# Shaping a minibinder against ADP-ribosyl-(dinitrogen reductase) hydrolase

The target is ADP-ribosyl-(dinitrogen reductase) hydrolase from Pseudomonadota.

Target sequence: MAIIISPGIAKKLAEKHGVRPEEVGQCFANRTGKYLLDTRAKHLTNPITRWFISETDQGRKLKVAFIPEGGDTFIRSAFEPDTNEISIYSKYGT

Starting binder sequence: MTIDEVLDAAERVVEMLERGSDPVLNELLVVLIKRADEMMKKEGASKEQKERFDNIAKRYAIALGQDPEIYLDQKAMDDRD

Predicted starting complex, target first:
């Protein structure tokens, strides 16, 4: 099982969100909560996008969105969650 | 197709998915929900059409094994990517 970050996604994470690939990996390693499904119409994918909130090794809180496919994990995005996203994850993901 | 025709199709597919998961039906429902959402935003939608849409989306969340209440909470999330 590998975490796959395409060059285009890596560029977006760096430029738009200031997130490094190693931070994404740390979030998976440090995860204590569940994966939630993103069922918002505009964001629907097949397979359905999963998301979770975790922390980097330095304590930075990130929301990570990914698609599991063929035993691999394809990263869609990662960025600092807002208070609404933190609240939702606390309610359903823990 | 009209908004109502897309919603009719989506409703039938979600009914099937409620009885059992099927990769082809999952793909089709994703397409239909996204199409309905696009049309409703471009053309405007009645209150009834919006309620039908939300009901289909909640039924899909349940069929996927997720708490249906999360749908309304997630709907309020920013469209950030």
């Amino acid at each position: 099982m590998a975490i796959i970050i395409s060059p285009g996604i890596a560029k977006k994470l760096a430029e738009k969100h200031g997130v490094r690939p190693e931070e994404v990996g740390q979030c998976f390693a440090n995860r204590t909560g569940k994966y939630l499904l993103d069922t918002r119409a505009k964001h629907l994918t097949n397979p359905i996008t999963r998301w979770f909130i975790s922390e980097t090794d330095q304590g930075r809180k990130l929301k990570v969105a990914f698609i599991p496919e063929g035993g691999d994990t394809f990263i869609r995005s990662a960025f600092e969650p807002d208070t609404n996203e933190i609240s939702i994850y606390s309610k359903y993901g823990t | 197709m009209t908004i109502d025709e897309v919603l009719d199709a989506a409703e039938r597919v979600v009914e099937m998915l409620e009885r059992g998961s099927d990769p082809v039906l999952n793909e089709l429902l994703v397409v239909l929900i996204k199409r309905a959402d696009e049309m409703m935003k471009k053309e405007g939608a009645s209150k009834e059409q919006k309620e039908r849409f939300d009901n289909i989306a909640k039924r899909y969340a349940i069929a996927l094994g997720q708490d249906p209440e999360i749908y309304l909470d997630q709907k309020a999330m920013d469209d950030r990517d």

All structures and binding outcomes here are computer predictions, not measurements.

## Along the target loop around A41

The first swap, I33Y in binder helix 2, is predicted to make the binder less potent than the starting design, which stays as our template, the best design so far. Both side chains rest against target A41 and L44. Tyrosine finds no new partner, and its ring may simply fit this small nonpolar patch less well.

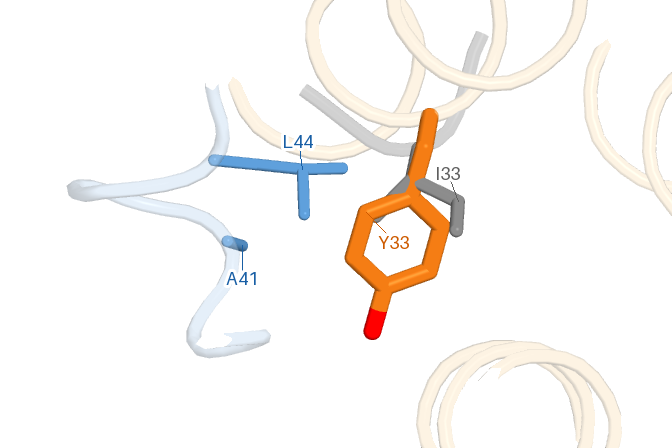
Binder swap I33Y beside target A41 and L44, with the old side chain gray, the new one orange and target residues blue. Only one of the repeated predictions is pictured each time, with dashes for its possible hydrogen bonds; the text follows the consensus of the predictions, so the two can differ.

D78E, in the binder's tail, registers as no predicted change from the template. Either acid sits near the like charge of target D82, and the hydrogen bond to target R40 survives, since it comes from the binder's backbone. Binder D81 loses its backbone bond to target S77 at no evident cost. D78 stays.

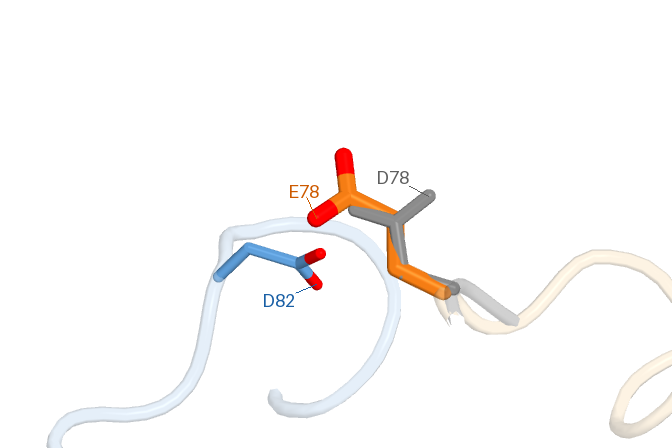
Binder swap D78E beside target D82.

F53L against the template: weaker predicted binding. Phenylalanine reaches from binder helix 3 to target A41, whereas leucine makes no lasting contact. New contacts, from binder A61 to target T39 and from the backbone of binder A76 to target N84, apparently do not make up for the ring.

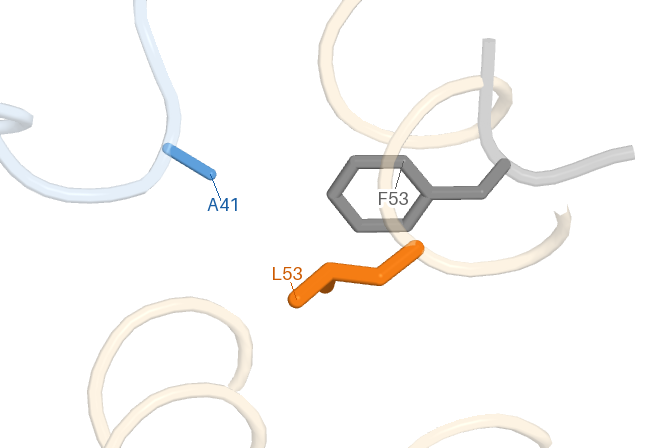
Binder swap F53L beside target A41.

Together, E27Q and K41E in helix 2 are expected to make the binder more potent, and both enter the template. Binder E27 only grazes target N46, while Q27 lies against it and forms a hydrogen bond. At binder position 41, reversing the charge turns a glancing approach to target K42 into a salt bridge. That lysine also gains binder D37 as a partner and gives up binder D79. Both swaps make chemical sense, but this variant cannot separate their effects.

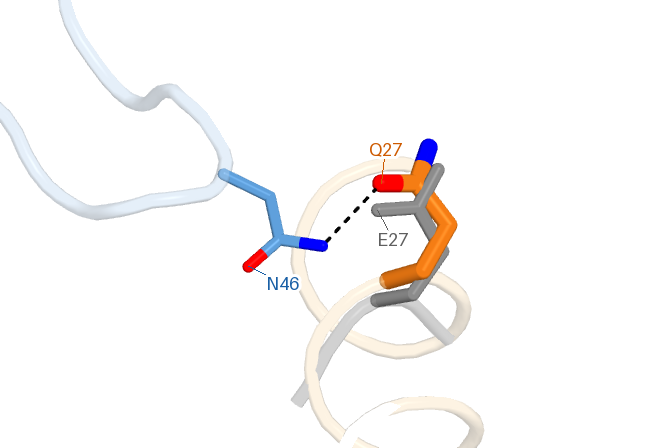
Binder swap E27Q beside target N46.

Q74E, in helix 4, comes in as a predicted improvement and is carried forward. The glutamine hydrogen-bonds to target T39, W51 and the backbone of L37. Glutamate instead settles along target D38, T39 and R40, bonding to T39 and to the backbone of both T39 and R40. Backbone amides are good partners for a carboxylate, which may outweigh the nearby negative charge of target D38. Other contacts shift too: binder Y60 picks up target L44, while binder K34 loses its bond to the backbone of target K42.

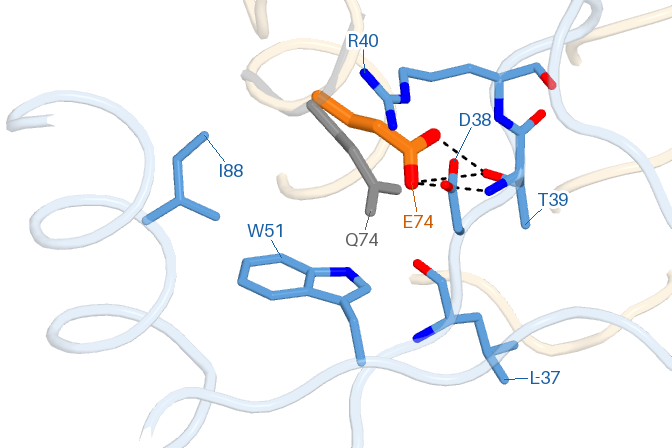
Binder swap Q74E among target L37, D38, T39, R40, W51 and I88.

L64W versus the template: weaker in the model. Leucine in binder helix 3 touches target I48, and tryptophan extends that contact to P47. However, binder K34 stops packing against target L44, and binder E74 against target D38. The bulky ring may gain its extra surface by disturbing the fit elsewhere, and L64 is kept.

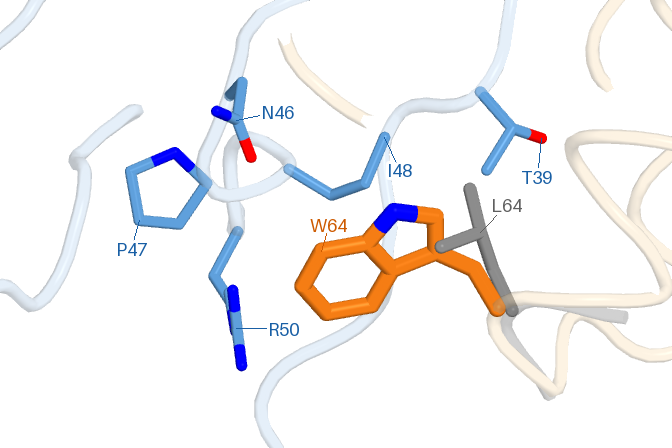
Binder swap L64W with target T39, N46, P47, I48 and R50.

E41Q is predicted to leave the binder about as potent as the template, which keeps E41. The neutral amide gives up the salt bridge and only brushes target K42, so that bridge seems dispensable. The earlier paired gain may therefore owe more to binder Q27, or to removing a lysine near target K42.

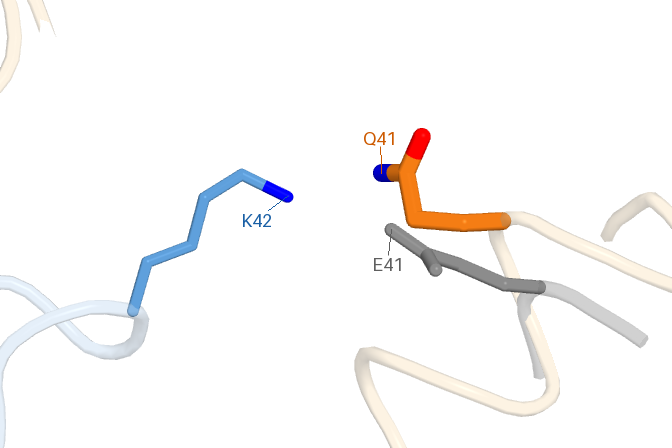
Binder swap E41Q beside target K42.

## The target helix carrying I88 and Y92

For D73A, the computed result is an improvement, and alanine joins the template. Aspartate in binder helix 4 touches target I88 and Y92 and hydrogen-bonds to the latter; alanine keeps only I88. New hydrogen bonds link binder E69 to target Y92, binder E74 to target W51, and the backbone of binder D81 to target S77, although E74 loses some of its loop contacts. A small, helix-favoring side chain plausibly suits the nonpolar I88 and lets its neighbors settle.

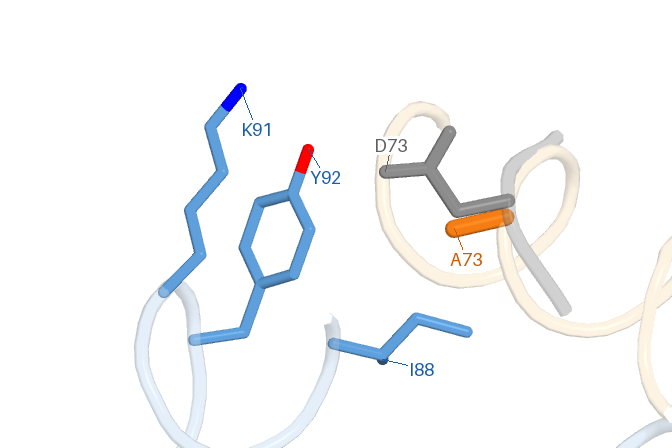
Binder swap D73A with target I88, K91 and Y92.

A73H with M77I, set against the template: weaker predicted binding, so neither is kept. Histidine still meets target I88. Isoleucine retains methionine's contacts with target R40, E85 and I88 but misses W51, which also loses its bond from binder E74. Binder D81 trades its salt bridge with target K12 for one with R40, close to the acidic D38. Losing hold of W51 is a plausible cause, though neither swap can be blamed alone.

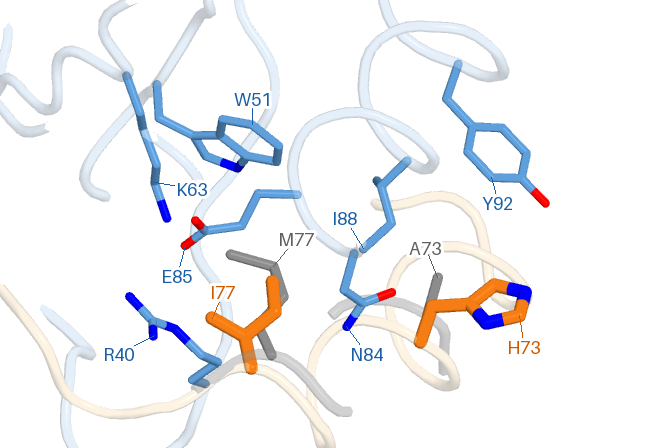
Binder swaps A73H and M77I among target R40, W51, K63, N84, E85, I88 and Y92.

## The nonpolar contacts at target I48 and F79

L64E is expected to render the binder less potent than the template. Glutamate still touches target I48, so the contacts alone do not explain the drop, but placing a charge against a nonpolar side chain probably carries a desolvation cost. With tryptophan also faring worse, a medium-sized hydrophobic residue seems to suit this spot.

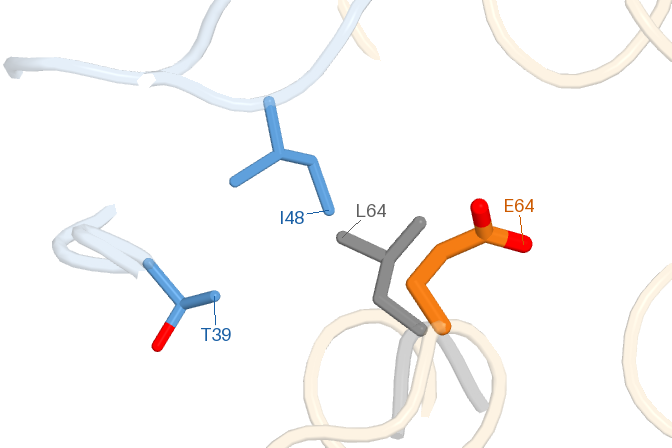
Binder swap L64E beside target T39 and I48.

R80V, in the tail, amounts to no predicted change, and the template keeps arginine. Valine preserves the contact with target F79 but loses the salt bridge to target E85 and the hydrogen bond to the backbone of target E80. Those polar links apparently add little, perhaps because water competes for them.

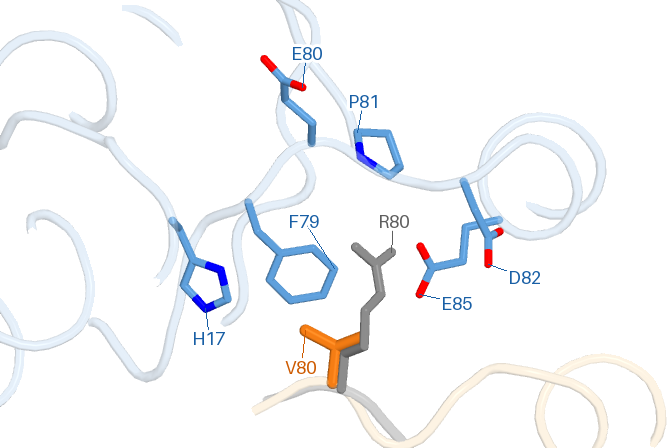
Binder swap R80V with target H17, F79, E80, P81, D82 and E85.

## The target loop from T39 to N46

N26S compared with the template: equivalent in the prediction, and not adopted. At this helix 2 position, both side chains only skim target N46. Packing is lost between binder I33 and target A41, and between binder K34 and target L44, without an evident penalty.

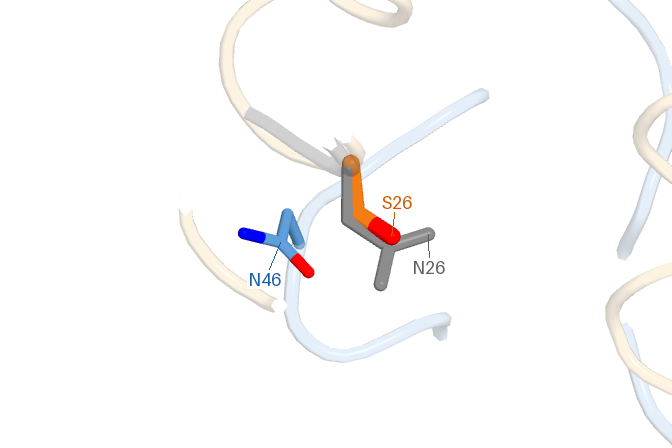
Binder swap N26S beside target N46.

I33V is modelled as leaving the binder about equally potent, so I33 stays. Valine is one carbon smaller yet still covers target A41 and L44. Read alongside the tyrosine variant, this suggests that the patch prefers a compact, branched aliphatic side chain.

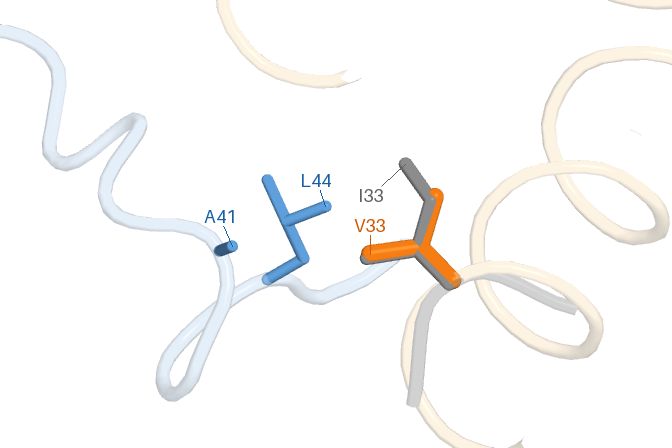
Binder swap I33V beside target A41 and L44.

Y71R, in helix 4, comes out as a predicted regression from the template. Neither side chain makes more than passing contact with target T39, so the effect is probably indirect. Binder E74 gains packing against T39 and loses its hydrogen bond to target W51. The same shift appears with A73H and M77I, hinting that the placement of E74 matters.

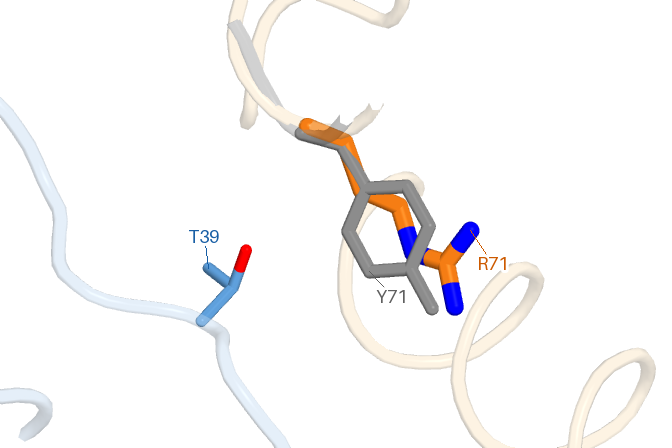
Binder swap Y71R beside target T39.

D79E against the template: equivalent predicted binding. Both acids hydrogen-bond from the binder's tail to target H43, and the longer glutamate also leans on target K42. The added contact brings no clear benefit, and D79 stays.

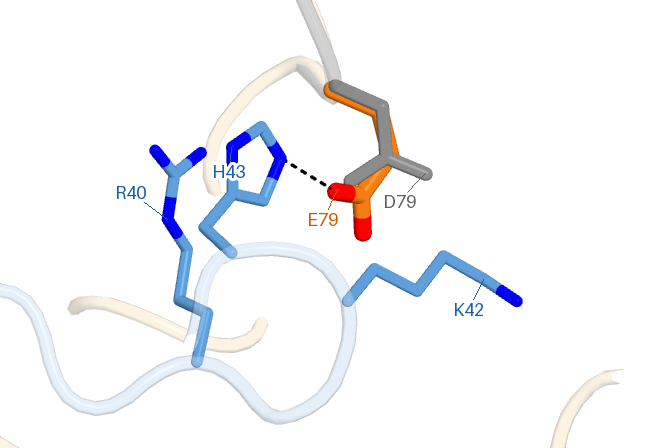
Binder swap D79E with target R40, K42 and H43.

## Binder helix 4 opposite target I88

A73P is predicted to make the binder far less potent than the template and is discarded. Alanine sits against target I88, but the proline variant cannot be placed reliably on the target, so there are no new contacts to read. Proline lacks the amide hydrogen used in helical bonding and may distort helix 4 right beside binder E74.

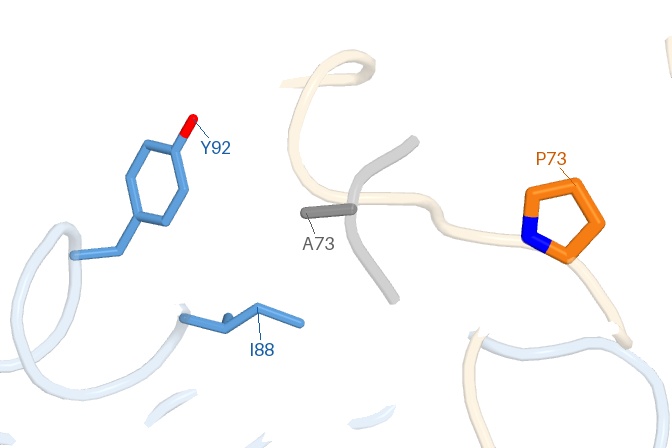
Binder swap A73P, laid onto the earlier design's pose, with target I88 and Y92.

## The whole interface

The best design carries E27Q, K41E, D73A and Q74E. Its predicted binding is far better than that of the starting design, and its interface is modelled with confidence.

Final binder sequence: MTIDEVLDAAERVVEMLERGSDPVLNQLLVVLIKRADEMMEKEGASKEQKERFDNIAKRYAIALGQDPEIYLAEKAMDDRD

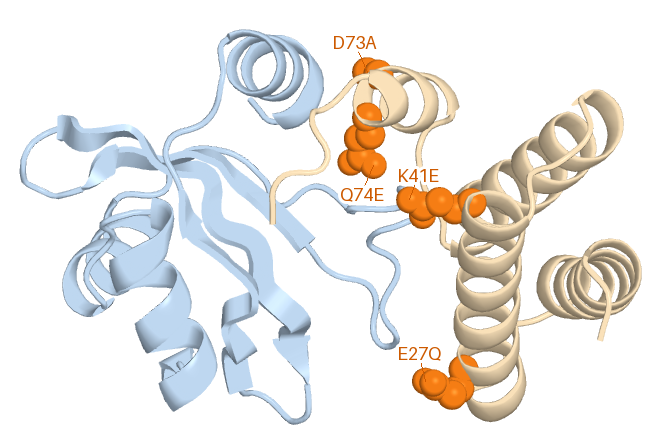
The final complex, with the target pale blue, the binder pale orange and side chains that differ from the start as orange spheres.

The predictions favor a binder that covers the target's L37 to I48 loop with well-sized nonpolar side chains: isoleucine or valine at binder position 33, phenylalanine at 53 and leucine at 64. Along the same loop, they favor glutamate at 74, bonding to target T39 and nearby W51, and glutamine at 27, facing target N46, combined with glutamate or glutamine at 41.

Against target I88, the preferred arrangement is alanine at binder position 73, with binder M77 reaching across to target W51 and binder Y71 retained. Binder positions 26, 78, 79 and 80 tolerate the swaps tried. The changes to avoid, on these predictions, are tyrosine at 33, a large ring or an acid at 64, a shorter side chain at 53, arginine at 71, the pairing of H73 with I77 and, above all, proline at 73.